The target was an HTH merR-type domain-containing protein from Actinomycetota, possibly a single domain of it: MTAPRYVLARRPEMQLDVFARRCGLHPDMVRRLVALGLLACSRDAGGQPMFEPSALATVARIQRLRRGLGLNYAAIGLVLDLLDRIDELESASRRRRTSLWTSTS

The starting design was a 90-residue minibinder: DSDLEEKLLKMLRKFKRMLERWEKIMDFFNRKLRRAKDDDDDGDGGDGEKKLRKAIKKYQKKFNKILMKLIKKILKLMKKIQEEEEEEDN

Co-folded model of the target and the binder:
Amino acid sequence: MTAPRYVLARRPEMQLDVFARRCGLHPDMVRRLVALGLLACSRDAGGQPMFEPSALATVARIQRLRRGLGLNYAAIGLVLDLLDRIDELESASRRRRTSLWTSTS
Amino acid sequence: DSDLEEKLLKMLRKFKRMLERWEKIMDFFNRKLRRAKDDDDDGDGGDGEKKLRKAIKKYQKKFNKILMKLIKKILKLMKKIQEEEEEEDN
């Protein structure tokens, strides 16, 4: 029983209580973020919410926007969508520039 | 892929820069709040801290209004781009 319990490292999902503790939030607040559509989760066989490690970064972004800018959760949702759109468009542009850069080396 | 898509990217970059600038301003305010609390250990500091917190809330509301106006402009431009793509497919 001393071996790592993590065999599926690419999907180390967390139960609600563990995830909430990692975020520093009450589990009810995590449930609220899911209900508001700001945070995605999956369900295990028993119907309990399960969260991927990437959801920690999403909560951290939500907390920064709330704390730093004082946005309500509806505005935070729009901001997150626009930030994702920027990343998508910049990634496409960077691929063109990266191709030119690597071919000049 | 057009002038509109380039305009959209410029507006999105402006939006991101505004968020980043506001975040730096709020970090500065939060540092001043921590100093105000430390300087006011003798009990008079509650007034200075309260004034600073009130000023921060006023600035947050103002910036939130400006941010939402920019978001609306961005969403309108995104809708226009979508409509042009649908027209070209017809």

The site centered on a greasy patch of the target: Leu65 and Leu69 on one helix, Leu71 in the following loop, and Leu78, Val79, Leu82, Leu83, Ile86 and Leu89 on the next helix. Charged Arg64, Arg85 and Glu90 bordered it. The binder laid two helices across this surface, the first supplying the contacts from positions 8 to 26 and the second those from 60 onward.

All structures and outcomes here were computed, and none was measured in an experiment. A script chose the changes, making each mutant from the best design so far, the incumbent. Changes and unlabeled residues belong to the binder; target residues are marked as such.

## Mutant 1: Leu12Met/Glu23Gln/Leu75Val

Leu12 rested against target Leu82, Arg85 and Ile86, Glu23 formed a salt bridge with target Arg64, and Leu75 grazed target Leu78 and Leu82. The combination was predicted to be harmful, and no reliable binding mode emerged. Flexible methionine may have filled leucine's place less well, though the three effects could not be separated.

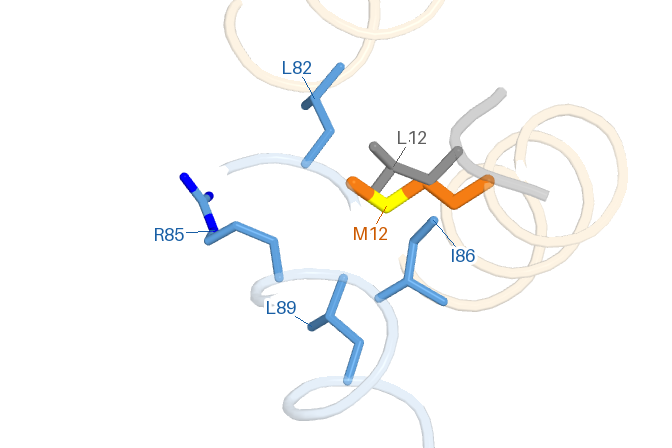
Leu12Met beside target Leu82, Arg85, Ile86 and Leu89, with the old side chain gray, the new one orange and target residues blue. The close-ups each come from a single predicted structure, whose polar contacts are dashed; the description keeps to bonds found in a majority of the models.

## Mutant 2: Phe15Ser/Lys16Ser/Ile71Val

Phe15 lay on target Val79, Leu82 and Leu83, Lys16 on target Ile86, and Ile71 on target Leu78 and Leu82. The modelled interface deteriorated sharply, leaving the binder's placement uncertain. All three side chains shrank, probably stripping nonpolar cover from the middle of the patch.

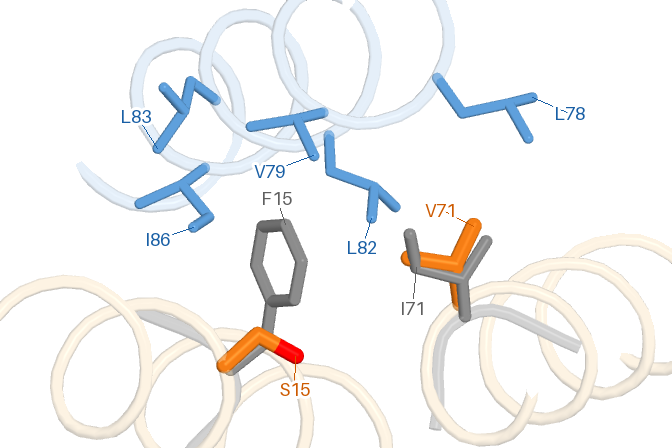
Ile71Val and Phe15Ser with target Leu78, Val79, Leu82, Leu83 and Ile86.

## Mutant 3: Arg13Lys/Leu19Val/Glu23Gln

Arg13 paired with target Glu90 but sat near the like charge of target Arg97. Leu19 touched target Leu69 and Leu83, and Glu23 paired with target Arg64. These changes were predicted to be tolerated, without displacing the incumbent.

Lys13 kept the salt bridge, while Val19 reached only target Leu69. Gln23 hydrogen-bonded to the backbone of target Arg64 and leaned on that residue and target Leu65. Gains and losses apparently balanced.

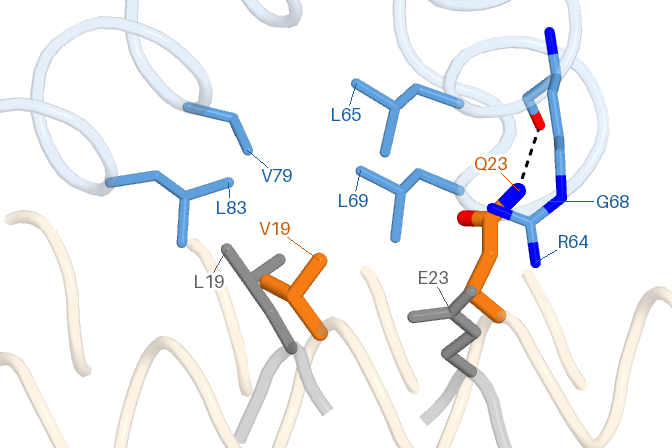
Glu23Gln and Leu19Val near target Arg64, Leu65, Leu69 and Leu83.

## Mutant 4: Leu8Met/Leu12Ile/Glu23Asp

Leu8 touched target Leu89, Leu12 met target Leu82, Arg85 and Ile86, and Glu23 held its bridge to target Arg64. This mutant was expected to enhance affinity and became the incumbent.

The binder shifted. Met8 stayed on target Leu89, Ile12 kept only target Ile86, and Asp23 moved against target Leu69. Arg13 lost its salt bridge, but Trp22 and Asn64 gained hydrogen bonds to the backbone of target Leu69 and Asn72, respectively, and Phe63 reached target Leu71. A closer fit around the target's loop may have outweighed the losses.

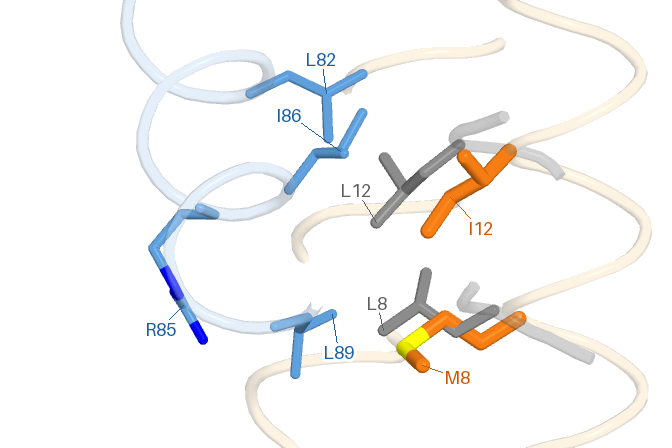
Leu12Ile and Leu8Met alongside target Leu82, Arg85, Ile86 and Leu89.

## Mutant 5: Met8Tyr/Phe15Trp/Leu19Val/Trp22Asn

Met8 contacted target Leu89, and Phe15 covered target Leu82 and Leu83. Leu19 brushed target Leu69, which Trp22 held through both packing and a backbone hydrogen bond. The set was predicted to be severely damaging, with no dependable placement. Losing the large ring at position 22 was one plausible cause among several.

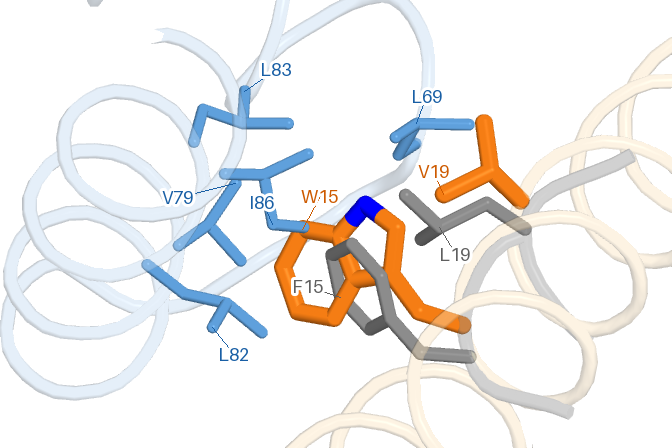
Phe15Trp and Leu19Val, overlaid on the earlier design's pose, with target Leu69, Val79, Leu82 and Leu83.

## Mutant 6: Met8Arg/Phe63Ala/Asn64Gly/Met78Leu

Met8 sat on target Leu89 and Met78 on target Leu82 and Arg85. Phe63 and Asn64 both touched target Leu71, with Asn64 also bonding to the backbone of target Gly70 and Asn72. Predicted binding suffered greatly, and no convincing complex formed. Alanine and glycine probably gave up the hold on the loop, and glycine also tends to destabilize helices.

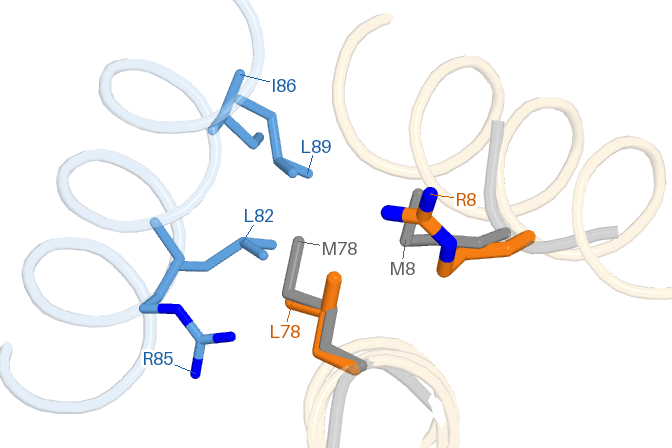
Met78Leu and Met8Arg, superimposed on the earlier design's pose, near target Leu82, Arg85 and Leu89.

## Mutant 7: Leu19Tyr/Met68Leu/Lys72Arg/Ile74Met

Leu19 skimmed target Leu69, and Met68 lay across target Ala74, Ala75 and Leu78. Lys72 touched target Leu78, and Ile74 target Leu82. The changes were predicted to be very harmful, and the binder found no clear position. Tyrosine may have been too bulky and polar at 19, although it was not tested alone.

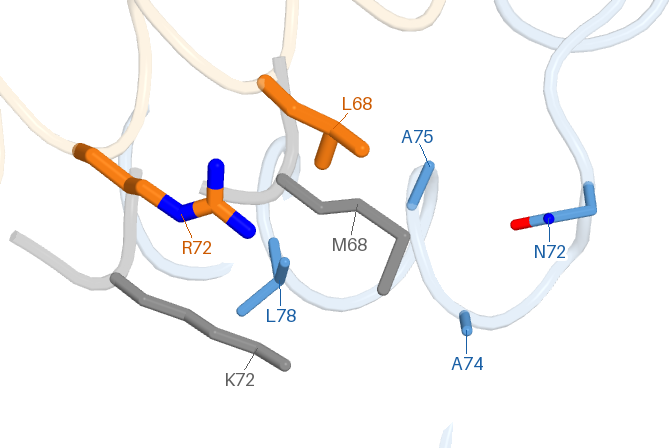
Met68Leu and Lys72Arg facing target Asn72, Ala74, Ala75 and Leu78.

## Mutant 8: Trp22Met/Asn30Phe/Asp40Asn

Trp22 lay against target Leu69 and bonded to its backbone, whereas Asn30 and Asp40 had no consistent partners. The modelled interface deteriorated.

Met22 only grazed target Leu69, and Phe63 lost target Leu71. Phe30 picked up target Arg67 and Gly68, and Asp23 paired with target Arg64, but evidently neither compensated. Methionine lacks tryptophan's broad face and ring NH, which may explain the decline.

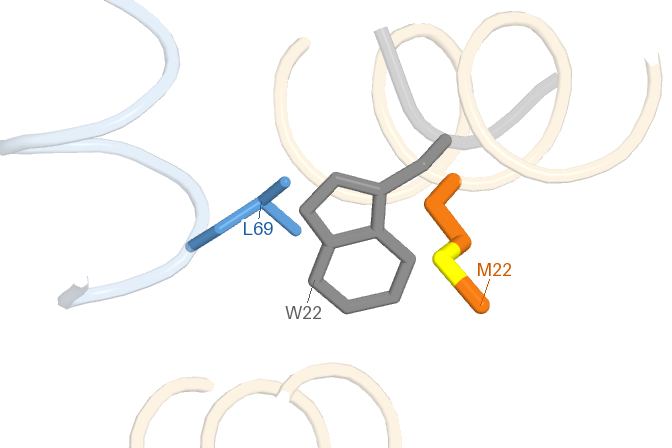
Trp22Met at target Leu69, with the old binder overlaid on the new pose.

## Mutant 9: Asp1Ser/Ile12Leu/Asp23Leu/Met68Phe

Asp1 had no lasting contact. Ile12 touched target Ile86, Asp23 target Leu69, and Met68 target Ala74, Ala75 and Leu78. The combination was predicted to be advantageous and was carried forward.

The binder shifted again. Leu12 reached target Leu82 as well as Ile86, Leu23 settled on target Arg64 and Leu65, and Phe68 met target Leu71. Arg13 recovered its salt bridge and Lys16 lay on target Leu83 and Ile86, though Trp22 let go of target Leu69. Leucine plausibly suited the greasy surroundings of position 23 better than aspartate, but no single change could take the credit.

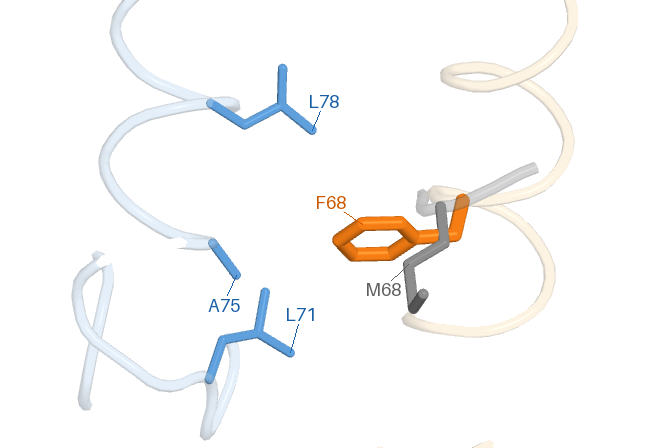
Met68Phe with target Leu71, Ala75 and Leu78, the old binder superimposed on the new pose.

## Mutant 10: Met8Leu/Asp27Tyr/Ile71Leu/Leu75Phe

Met8 now only brushed target Arg85 and Leu89, while Asp27 formed a salt bridge with target Arg64. Ile71 touched target Leu78 and Leu82, and Leu75 target Leu78. This mutant was expected to reduce affinity substantially.

Leu8 packed against target Leu89 and Phe75 kept target Leu78, but Tyr27 found no partner and Leu71 retained only target Leu82. Phe68 also lost target Leu71. The missing charge pair and a looser second helix were the likely costs.

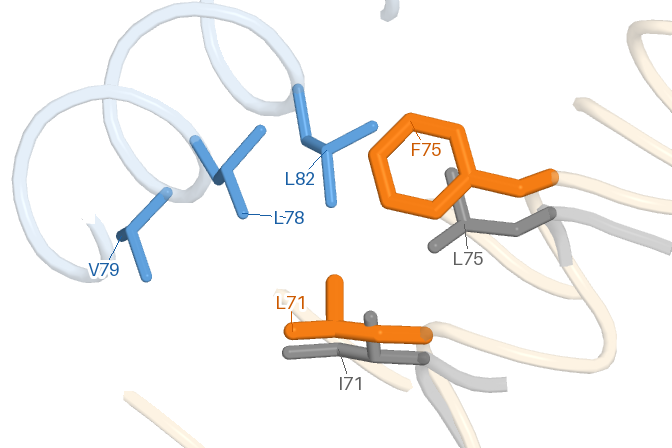
Ile71Leu and Leu75Phe opposite target Leu78, Val79 and Leu82.

## Mutant 11: Leu12Ala/Leu23Val/Leu67Phe/Ile74Ala

Leu12 covered target Leu82 and Ile86, Leu23 target Arg64 and Leu65, and Leu67 target Leu69. Ile74 just reached target Leu82. The result was predicted to be highly damaging, with no trustworthy arrangement of the chains. The alanines may have left hollows at the interface or between the binder's own helices.

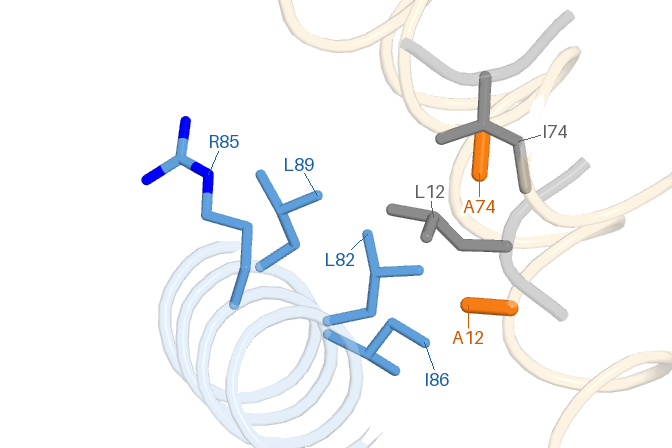
Leu12Ala and Ile74Ala by target Leu82, Arg85, Ile86 and Leu89.

## Mutant 12: Leu19His/Asn64Asp/Leu67Val

Leu19 nestled among target Leu65, Leu69 and Leu83. Asn64 bonded to the backbone of target Leu69, and Leu67 touched that residue too. The modelled interface deteriorated badly and had no settled geometry. Histidine probably put polar atoms among leucines, while aspartate cannot donate a hydrogen bond as asparagine can.

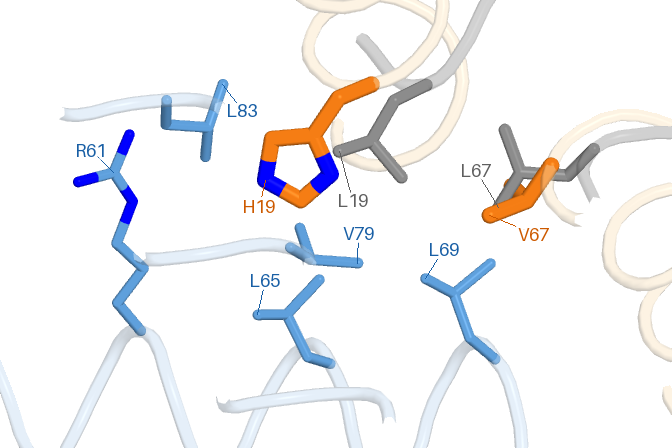
Leu19His and Leu67Val amid target Leu65, Leu69, Val79 and Leu83.

## Mutant 13: Lys24Glu/Gln60Met/Phe68Ile/Ile74Met

Gln60 bonded to the backbone of target Arg67 and Gly68 and rested on target Leu69, while Phe68 touched target Leu71. Lys24 and Ile74 lightly met target Arg64 and Leu82, respectively. Expected affinity fell steeply.

All four replacements made only glancing contacts, and Phe15 lost target Val79 and Leu83. Giving up the amide at 60 and the ring at 68 may have loosened the whole interface.

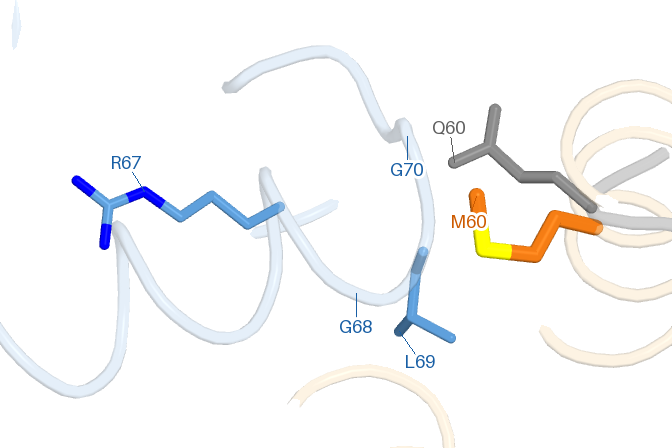
Gln60Met next to target Arg67, Gly68, Leu69 and Gly70.

## Mutant 14: Phe15Trp/Gln60Arg/Met78Gln

Phe15 covered target Val79, Leu82 and Leu83, Gln60 held the backbone of target Arg67 and Gly68, and Met78 touched target Leu82 and Arg85. The trio was predicted to be harmless but brought no gain, so the incumbent stayed.

Trp15 kept the same partners, suggesting room for a larger ring in this pose. Arg60 lay on target Leu69 without the hydrogen bonds, and Gln78 only skimmed target Arg85. Those bonds were therefore apparently dispensable here.

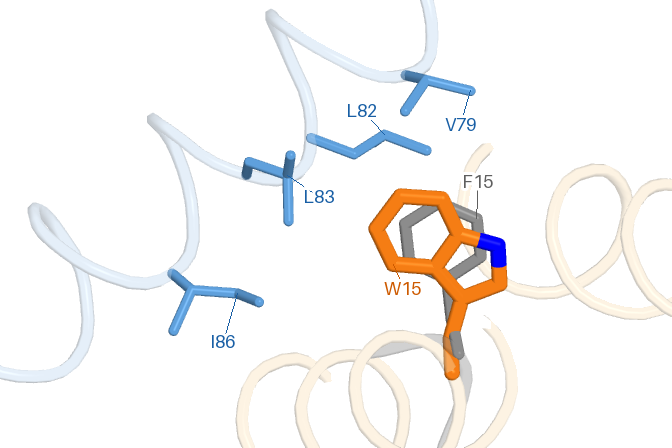
Phe15Trp over target Val79, Leu82, Leu83 and Ile86.

## Mutant 15: Asp41Gly/Gln60Arg/Asn64Gln

Asp41 had no regular target contact. Gln60 bonded to the backbone of target Arg67 and Gly68, and Asn64 to that of target Leu69. These changes were expected to reduce affinity.

The contacts did not explain why: Arg60 still bonded to target Arg67, and Gln64 to target Leu69. Since Arg60 had been tolerated before, suspicion fell on the longer amide at 64 or on glycine weakening the first helix.

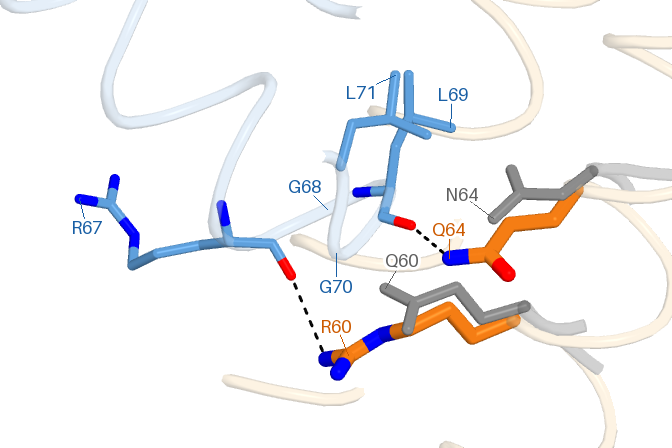
Gln60Arg and Asn64Gln along target Arg67, Gly68, Leu69, Gly70 and Leu71.

## Mutant 16: Leu12Ile/Lys16Leu/Leu19Met/Phe63Leu

Leu12 touched target Leu82 and Ile86, Lys16 target Leu83 and Ile86, Leu19 target Leu65, Leu69 and Leu83, and Phe63 target Leu69. The set was predicted to be strongly harmful, yielding no credible complex. Every replacement was nonpolar, so greasiness alone seemed insufficient. Ile12 had served an earlier incumbent, pointing to the other changes or to the different pose.

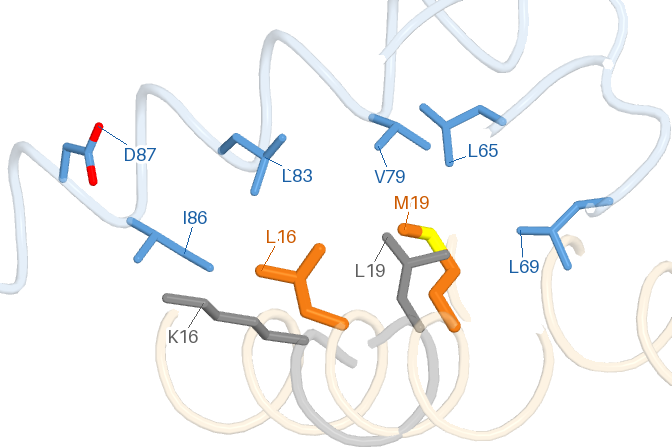
Leu19Met and Lys16Leu with target Leu65, Leu69, Leu83, Ile86 and Asp87.

## Mutant 17: Met8Leu/Arg13Lys/Asp27Glu

Met8 grazed target Arg85 and Leu89, Arg13 paired with target Glu90, and Asp27 with target Arg64. The modelled interface improved, making this the incumbent.

Leu8 packed against target Leu89, Lys13 both paired with and leaned on target Glu90, and Glu27 kept its bridge. Leu9 gained target Ile86 and Leu12 gained target Arg85, although Gln60 lost its bond to target Arg67. Snugger packing with both charge pairs intact was the likely benefit. Leu8 and Lys13 had each appeared earlier without an overall gain, so context probably mattered.

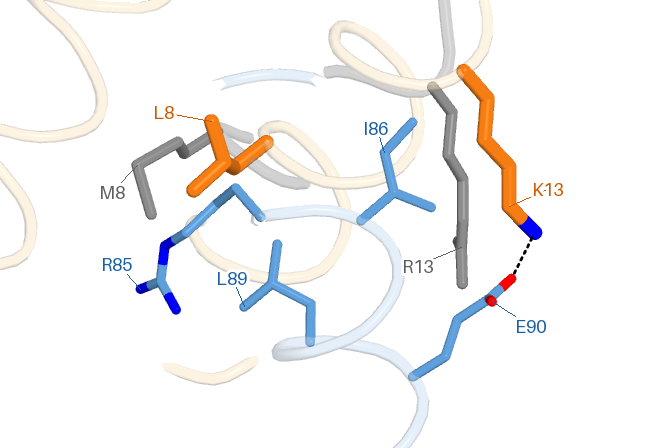
Arg13Lys and Met8Leu beside target Arg85, Ile86, Leu89 and Glu90.

## Mutant 18: Leu19Ile/Trp22Leu/Asn64Trp/Ile74Phe

Leu19 sat among target Leu65, Leu69 and Leu83. Trp22 and Asn64 bonded to the backbone of target Gly68 and Leu69, respectively, and Ile74 brushed target Leu82. The changes were predicted to be seriously damaging.

Ile19 kept only target Leu83, and Leu22 merely grazed target Leu69. Trp64 reached target Leu71 and Ala75, and Phe74 packed on target Leu82, but both hydrogen bonds vanished. The added bulk apparently could not replace them and the fit at 19.

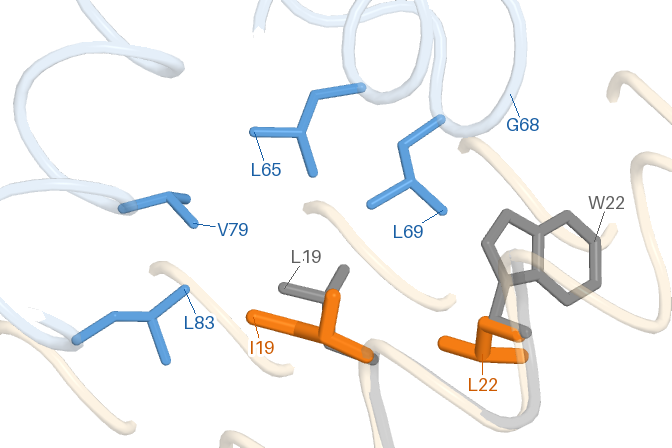
Leu19Ile and Trp22Leu near target Leu65, Gly68, Leu69 and Leu83.

## What this target wants from a binder

The best design was mutant 17: SSDLEEKLLKMLKKFKRMLERWLKIMEFFNRKLRRAKDDDDDGDGGDGEKKLRKAIKKYQKKFNKILFKLIKKILKLMKKIQEEEEEEDN

Its confidently modelled interface was predicted to be far better than the starting one. Positions 8 and 12 had returned to leucine, leaving Asp1Ser/Arg13Lys/Glu23Leu/Asp27Glu/Met68Phe as the net changes.

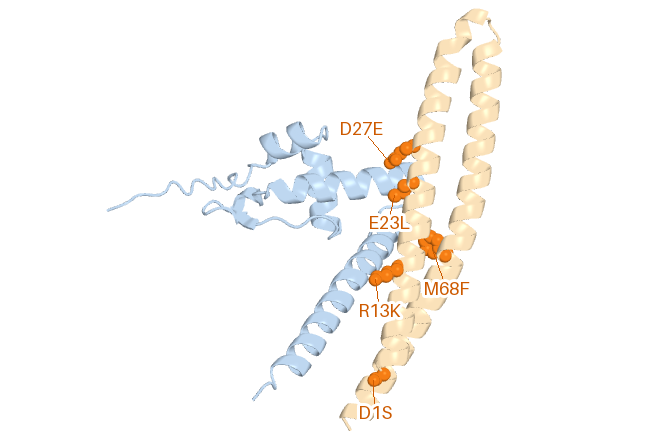
The whole final complex, with the target pale blue, the binder pale orange and side chains that differ from the start as orange spheres.

Because changes always came in groups, individual preferences remained inferences. The predictions favored a nonpolar stripe on the first helix: leucines at 8, 9 and 12 along the target helix from Leu82 to Leu89, an aromatic ring at 15 over target Val79, Leu82 and Leu83, and leucines at 19 and 23 around target Leu65. On the second helix, they favored Phe63 and Leu67 against target Leu69, Phe68 against target Leu71, and Ile71 against target Leu82.

Around that core, they favored hydrogen-bond donors facing the backbone of target Gly68 and Leu69, especially Trp22 and Asn64, with Gln60 more negotiable. Complementary charges suited the ends, with Lys13 opposite target Glu90, and Glu20 and Glu27 opposite target Arg64.

The predictions disfavored mutants that put small side chains at 12 or 15, polar rings at 19, or an uncharged residue at 27, and every mutant that replaced Trp22, Asn64, Ile71 or Ile74.